The target is the bacterial biotin carboxyl carrier protein subunit of acetyl-CoA carboxylase.

Target sequence: MLSPMPGKIITVLVKSGDVVKKGDTLLIMEAMKMEHAIKASKDGKVIKVFFEEGEQIEGGIELVEMEN

Starting antibody Fv, numbered sequentially along each chain: VH: QVQLQQSGAELVKPGASVKLSCKASGYTFTDYYMNWVRQRPEQGLEWIGWIDPEDGETQYNEKFKGKATLTTDTSSSTAYMQLSRLTSEDSAVYFCARSELHSALDYWGQGTLVTVSA VL: DIVMTQSPATLSVTPGDRVSLSCRASQSIDVYLHWYQQKSHESPRLLIKYAKKLQSGIPSRFSGSGSGSDFTLSINSVEPEDVGVYYCQNHLNEIGTFGAGTKLELK

Co-folded model of the target and the binder:
């Protein structure tokens, strides 16, 4: 799961080991005075979440690693 | 530690205006929105609006447009709400509360009681 | 406008009870739902943000669930200090709308 643009992590709603379905919101980020829900692109298990609430991130960076 | 200190109680007559203040400390004032919330006696919470202290942008609940005006003074880390043309329906406790962009209200002031009485 | 409906209006409990408070939105708000607690003569405090994220400093007996239009605040073992009014708030599209609240009281 890649960030769509540079921004700030507002909240993280999942942790390693969580099972998610396609469309579930994994985290919320802010960019350009807008909140963006980052959604699971597929069903699966969360392996790793790379960032915490409050961190500034670059566009195109991996936010969440999903099980293959 | 984040703190929002609100101005003291107001007793005013119908038709008057009042300007309430909310002084912030413990964080970078311009990094967060300031929200205002009304609670009338024995009633729930009503969101009034927010202001972004960085650029002065505001958003209001339609119910409060023309009633409430939000401003800030970044040099003193203070947010203000002016309430105009007061009636008895405006008697309430008014809270300020901080949020990241349009998010949850994570820290609240102690509230300011406004009593409008003839 | 999005209407937030909380139920029940009042909930009478005994310490140790497991309770659930309902909040329903008139249309989908995804996860943009927050829960607040207001004790008598106090300011509200944030309990849960984005439907399920427990705010720092809030006891772990509180939890939230739901997405879309149907949300639940749960207290797995009520304590006497949990008496108060609980509000949900929608924050979709920058407009903050509160429910009418659920009053939690002791029997």
């Amino acid at each position: 799961m890649l960030s769509p643009m540079p921004g700030k992590i507002i909240t993280v709603l999942v942790k390693s080991g969580d099972v998610v379905k396609k469309g579930d919101t994994l985290l919320i980020m802010e960019a350009m005075k807008m909140e963006h829900a980052i959604k699971a692109s597929k069903d699966g298990k969360v392996i790793k979440v790379f960032f915490e609430e409050g961190e500034q991130i670059e566009g195109g960076i991996e936010l969440v690693e999903m099980e293959n | 530690q984040v703190q929002l200190q609100q101005s003291g109680a107001e007793l005013v007559k119908p038709g008057a205006s009042v300007k309430l203040s909310c002084k912030a400390s413990g964080y970078t004032f311009t990094d967060y929105y300031m929200n205002w919330v009304r609670q009338r006696p024995e009633q729930g919470l009503e969101w009034i609006g927010w202001i972004d202290p960085e650029d002065g942008e505001t958003q209001y609940n339609e119910k409060f447009k023309g009633k409430a005006t939000l401003t800030t003074d970044t040099s003193s880390s203070t947010a203000y709400m002016q309430l105009s043309r007061l009636t008895s329906e405006d008697s309430a406790v008014y809270f300020c509360a901080r949020s990241e962009l349009h998010s949850a209200l994570d820290y609240w002031g102690q509230g300011t009681l406004v009593t409008v009485s003839a | 406008d999005i209407v937030m409906t909380q139920s029940p209006a009042t909930l009478s409990v005994t310490p140790g009870d497991r309770v659930s408070l309902s909040c329903r939105a008139s249309q989908s708000i995804d996860v943009y739902l927050h829960w607040y607690q207001q004790k008598s003569h106090e300011s509200p405090r944030l309990l849960i943000k984005y439907a399920k994220k427990l705010q720092s400093g809030i006891p772990s007996r509180f939890s939230g669930s739901g997405s879309g239009s149907d949300f639940t605040l749960s207290i797995n073992s009520v304590e006497p200090e949990d008496v108060g009014v609980y509000y949900c708030q929608n924050h979709l599209n920058e407009i903050g709308t509160f429910g009418a609240g659920t009053k939690l009281e002791l029997k």

Every structure and binding effect described here is predicted by computation, not measured.

## Design 1: heavy-chain 33 and light-chain 30

Heavy-chain Y33F with light-chain D30K greatly reduces predicted binding, leaving no reliable pose. Heavy-chain Y33 only grazes target K33, whereas D30, in CDR-L1, hydrogen-bonds to target T25 and forms a salt bridge with K39. A lysine facing K39 plausibly turns attraction into repulsion, although the two mutations cannot be judged separately.

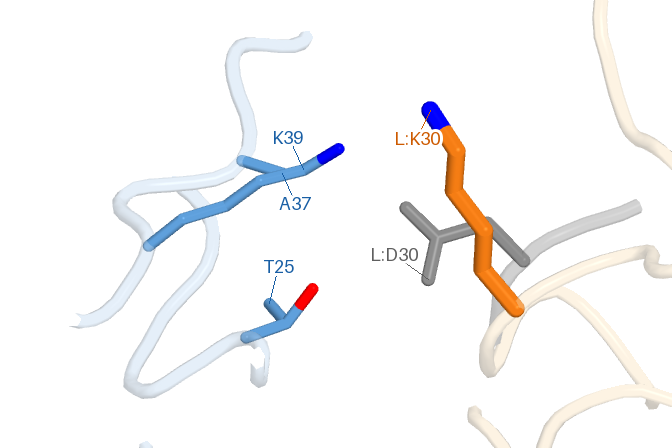
Light-chain D30K near target T25, A37 and K39, with the old side chain gray, the new one orange and target residues blue. Only one of the repeated predictions is pictured each time, with dashes for its possible hydrogen bonds; only those that persist from model to model count as bonds in the text.

## Design 2: light-chain 49

Light-chain K49T is a better predicted binder. The framework lysine forms a salt bridge with target E53, while threonine makes no lasting contact. Neighboring Y50 gains packing against target E35, and heavy-chain E57 loses its salt bridge with target K33. The shorter side chain may let Y50 settle, but the contacts do not clearly explain the gain. This becomes the parent sequence.

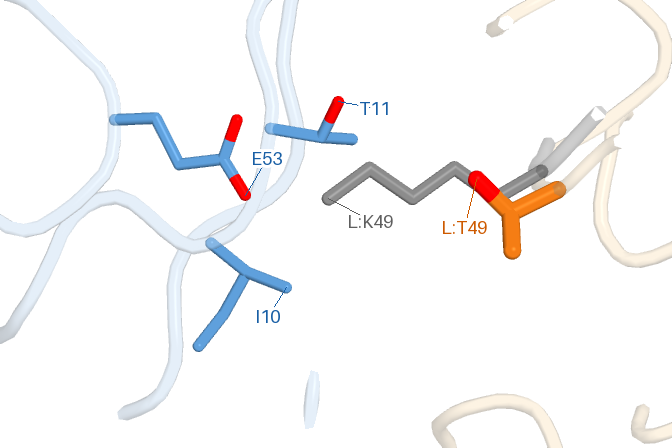
Light-chain K49T with target I10, T11 and E53.

## Design 3: heavy-chain 101 and light-chain 50

With heavy-chain L101Y and light-chain Y50V, predicted binding falls sharply and no credible pose emerges. In the parent sequence, L101 in CDR-H3 rests against target K33 and M34. Y50 in CDR-L2 covers target I10, T11, L13, I28 and E35, and hydrogen-bonds to E35. Valine probably cannot span that surface, and tyrosine may crowd position 101; either could be responsible.

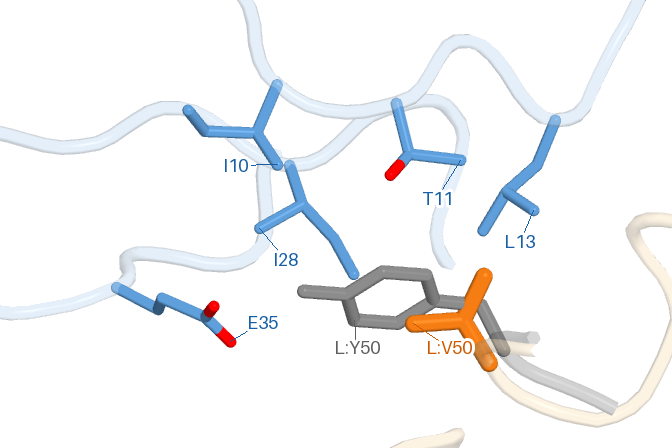
Light-chain Y50V with target I10, T11, L13, I28 and E35.

## Design 4: light-chain 32 and 91

Light-chain Y32F/H91E improves predicted binding. Phenylalanine keeps tyrosine's packing on target I28 and E35, so the hydroxyl appears dispensable. In CDR-L3, H91 has no stable contact, and its replacement puts a negative charge near target E35, which would normally be unfavorable. The contacts leave the gain unexplained, and neither mutation can claim it alone. Both enter the parent sequence.

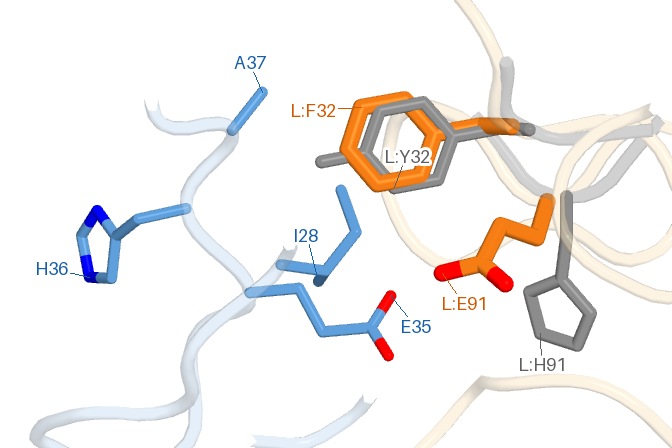
Light-chain Y32F/H91E with target I28, E35, H36 and A37.

## Design 5: light-chain 32

Light-chain F32D is a much poorer predicted binder, with no dependable pose. The ring that lies against target I28 and E35 gives way to a short carboxylate. Aspartate probably both forfeits the hydrophobic packing and repels E35.

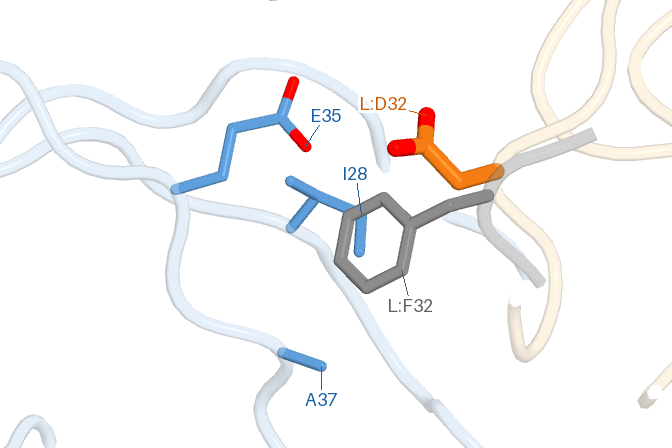
Light-chain F32D with target I28, E35 and A37.

## Design 6: heavy-chain 52

Heavy-chain D52E leaves predicted binding essentially unchanged. Either acid at this CDR-H2 position forms a salt bridge with target K33, whose flexible side chain presumably accommodates the extra length. The parent sequence keeps D52.

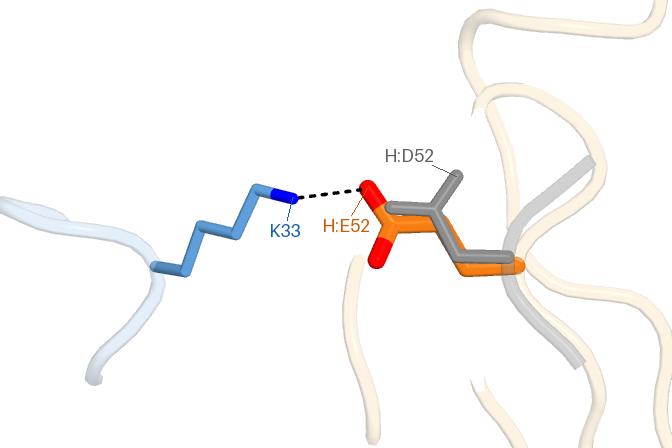
Heavy-chain D52E with target K33.

## Design 7: light-chain 52

Predicted binding is reduced by light-chain K52F. This CDR-L2 lysine packs against target L13 and hydrogen-bonds to its backbone; phenylalanine maintains neither interaction. Light-chain Y50 also loses its packing on target E35, while heavy-chain E100 gains contact with target I10. Lysine seems to suit this spot because it combines a flexible hydrocarbon stem with a hydrogen-bond donor.

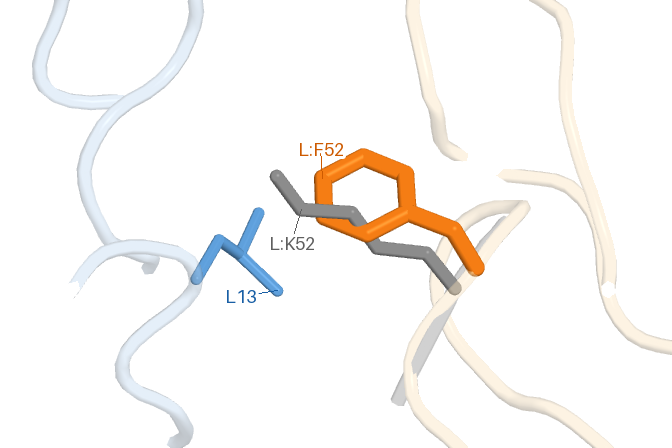
Light-chain K52F with target L13.

## Design 8: heavy-chain 101 and light-chain 32

Combining heavy-chain L101I with light-chain F32M gives a poorer predicted binder. L101 now lies against target E30 and K33, whereas isoleucine touches E30 and E35. Methionine retains the contact with target I28 but not with E35, and heavy-chain E100 loses its salt bridge to target K8. Both replacements are hydrophobic, which suggests that shape matters at one or both positions.

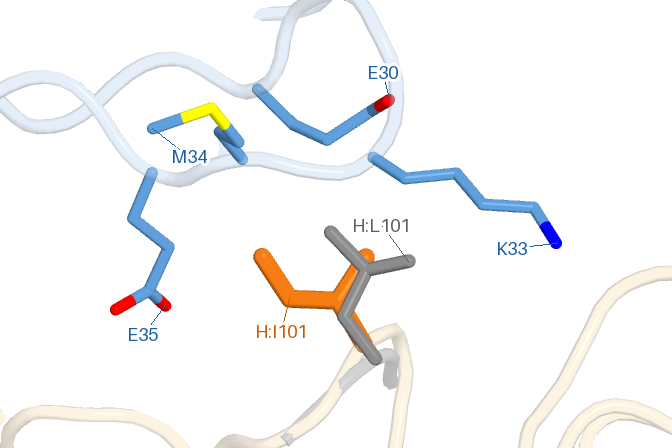
Heavy-chain L101I with target E30, K33, M34 and E35.

## Design 9: light-chain 30 and 91

Light-chain D30Y/E91N reduces predicted binding severely, and the pose becomes uncertain. Tyrosine cannot reproduce the salt bridge from D30 to target K39 and may also disrupt the hydrogen bond to T25. Asparagine removes the charge near target E35. As in design 1, losing D30 is a plausible cause, but a second mutation again clouds the comparison.

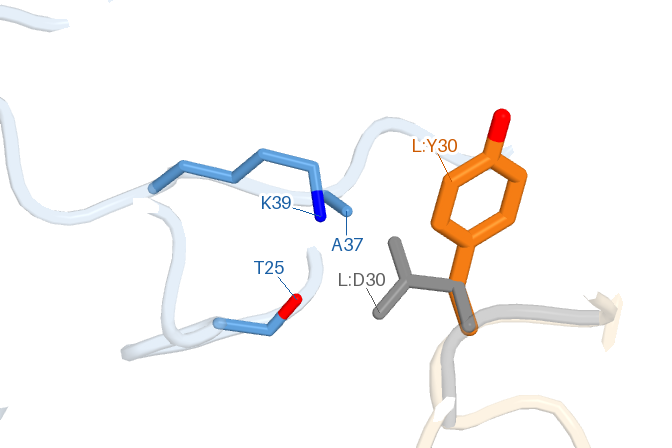
Light-chain D30Y, laid onto the parent sequence's pose, with target T25, A37 and K39.

## Design 10: heavy-chain 103

Predicted binding stays about level with heavy-chain S103T. The CDR-H3 serine just brushes target E35, and threonine, with its extra methyl group, packs against it. An added contact need not bring a benefit, and the parent sequence retains S103.

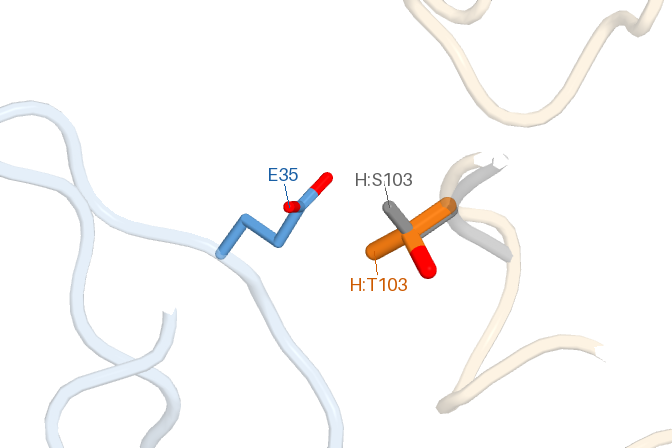
Heavy-chain S103T with target E35.

## Design 11: light-chain 50

Light-chain Y50N makes a far poorer predicted binder. Asparagine still touches target T11 and L13 and adds a hydrogen bond to T11, against which light-chain K53 now also packs. However, tyrosine's packing on target I10, I28 and E35 disappears, along with its hydrogen bond to E35. This single mutation suggests that a small polar group cannot replace the ring's broad coverage.

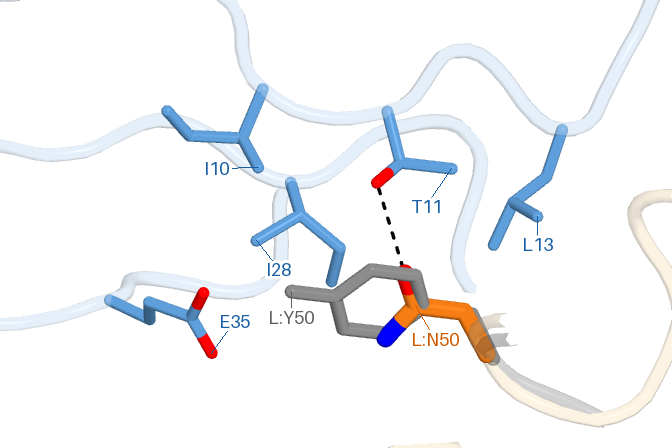
Light-chain Y50N with target I10, T11, L13, I28 and E35.

## Design 12: light-chain 91

Light-chain E91Q lowers predicted binding. Glutamine is close to glutamate in size and removes the like charge beside target E35, but it forms no persistent contact. The predictions thus prefer glutamate for a reason the contacts do not reveal.

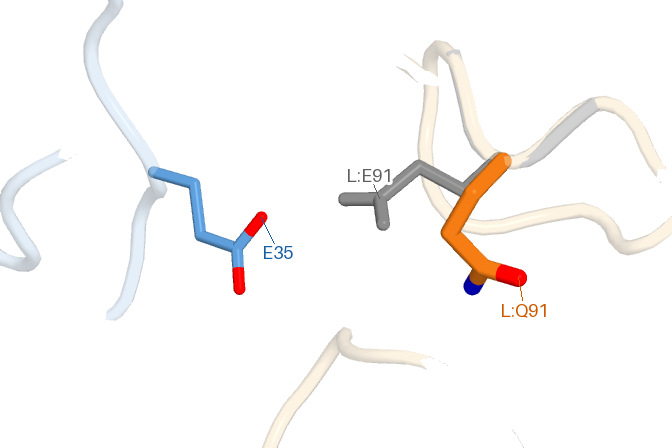
Light-chain E91Q with target E35.

## Design 13: heavy-chain 102

Heavy-chain H102Y yields a better predicted binder. The CDR-H3 histidine only skims target K33 and E35, whereas tyrosine packs against M34 and E35 and hydrogen-bonds to the E35 backbone. Its longer reach probably turns a marginal position into an anchor on this target strand. The mutation joins the parent sequence.

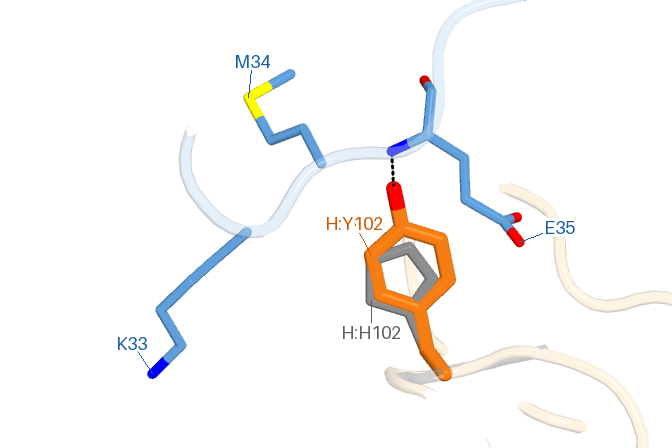
Heavy-chain H102Y with target K33, M34 and E35.

## Design 14: light-chain 92

With light-chain L92Y, predicted binding is reduced. Neither side chain at this CDR-L3 position makes sustained contact with the target, so the contacts offer no explanation. An indirect effect on loop shape is possible.

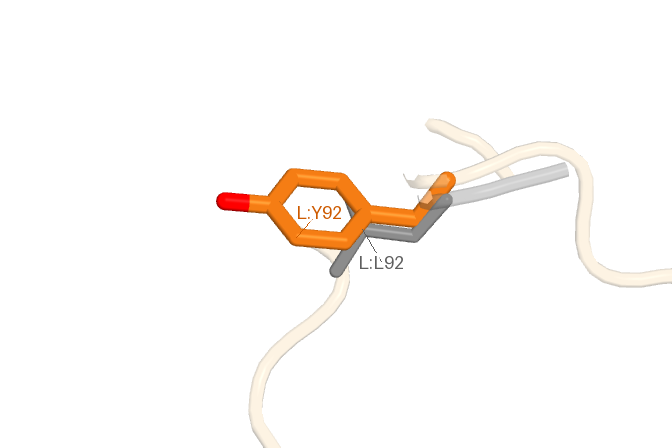
Light-chain L92Y, with no target residue close enough to be drawn.

## Design 15: heavy-chain 101 and light-chain 32

Heavy-chain L101T together with light-chain F32V is a much poorer predicted binder and has no trustworthy pose. In the parent sequence, L101 meets target E30 and K33, and F32 lies across I28, E35 and now A37. Both replacements are shorter and branch near the backbone, so one or both probably fall short of these surfaces.

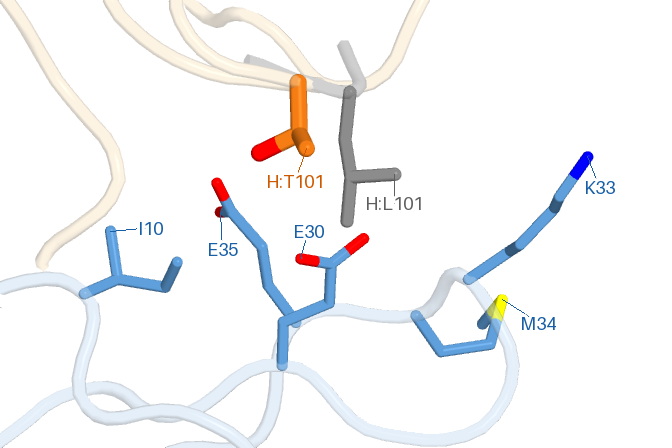
Heavy-chain L101T with target I10, E30, K33, M34 and E35.

## Design 16: heavy-chain 101 and light-chain 91

Heavy-chain L101Q with light-chain E91R greatly reduces predicted binding. Glutamine keeps the packing on target K33 and hydrogen-bonds to the backbone of K33 and M34, but loses E30. Arginine forms no stable contact, despite having the charge to pair with target E35. Heavy-chain Y102 loses its hydrogen bond to E35, and heavy-chain E57 loses the salt bridge to K33 that it has regained in the parent sequence. These losses may outweigh the new bonds, though neither mutation is isolated.

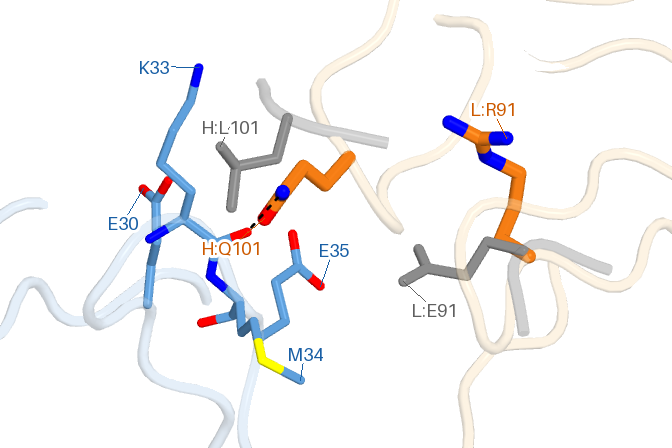
Heavy-chain L101Q and light-chain E91R with target E30, K33, M34 and E35.

## The resulting antibody

The best design overall is design 13, carrying heavy-chain H102Y and light-chain K49T/Y32F/H91E. It is a far better predicted binder than the starting antibody, and its modelled interface has moderate confidence.

Final sequence: VH: QVQLQQSGAELVKPGASVKLSCKASGYTFTDYYMNWVRQRPEQGLEWIGWIDPEDGETQYNEKFKGKATLTTDTSSSTAYMQLSRLTSEDSAVYFCARSELYSALDYWGQGTLVTVSA VL: DIVMTQSPATLSVTPGDRVSLSCRASQSIDVFLHWYQQKSHESPRLLITYAKKLQSGIPSRFSGSGSGSDFTLSINSVEPEDVGVYYCQNELNEIGTFGAGTKLELK

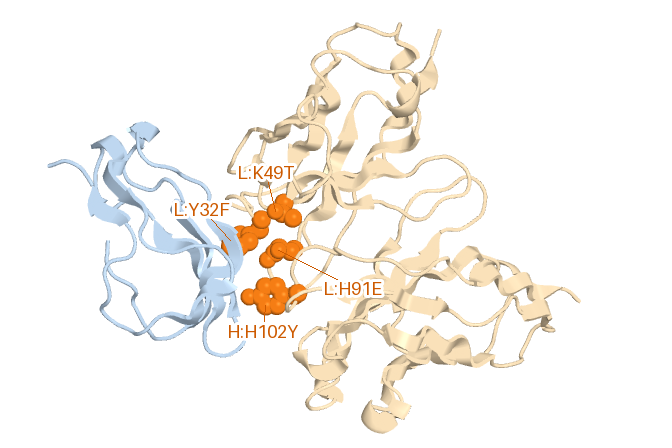
The final complex, with the target pale blue, the antibody pale orange and side chains that differ from the start as orange spheres.

## What this target wants

The predictions favor aromatic side chains across the target's strands. Light-chain Y50 covers I10, T11, L13, I28 and E35, light-chain F32 covers I28, E35 and A37, and heavy-chain Y102 reaches M34 and E35. Both tyrosines also hydrogen-bond to E35. Leucine appears to suit heavy-chain 101, against target E30 and K33, although every alternative is tested alongside another mutation.

Around this core, acids meet the target's lysines: heavy-chain D52, D55 and E57 pair with K33, heavy-chain E100 with K8, and light-chain D30 with K39. Glutamate serves about as well as aspartate at heavy-chain 52. Light-chain K52 and K53 donate hydrogen bonds to the backbone of target L13 and V12, respectively.

The predictions disfavor small replacements for the light-chain rings at 32 and 50, aromatics at light-chain 52 and 92, and probably the loss of light-chain D30. They also caution against relying on charge pairing alone: threonine is preferred to the salt-bridging lysine at light-chain 49, and glutamate to glutamine at light-chain 91, despite the nearby target E35.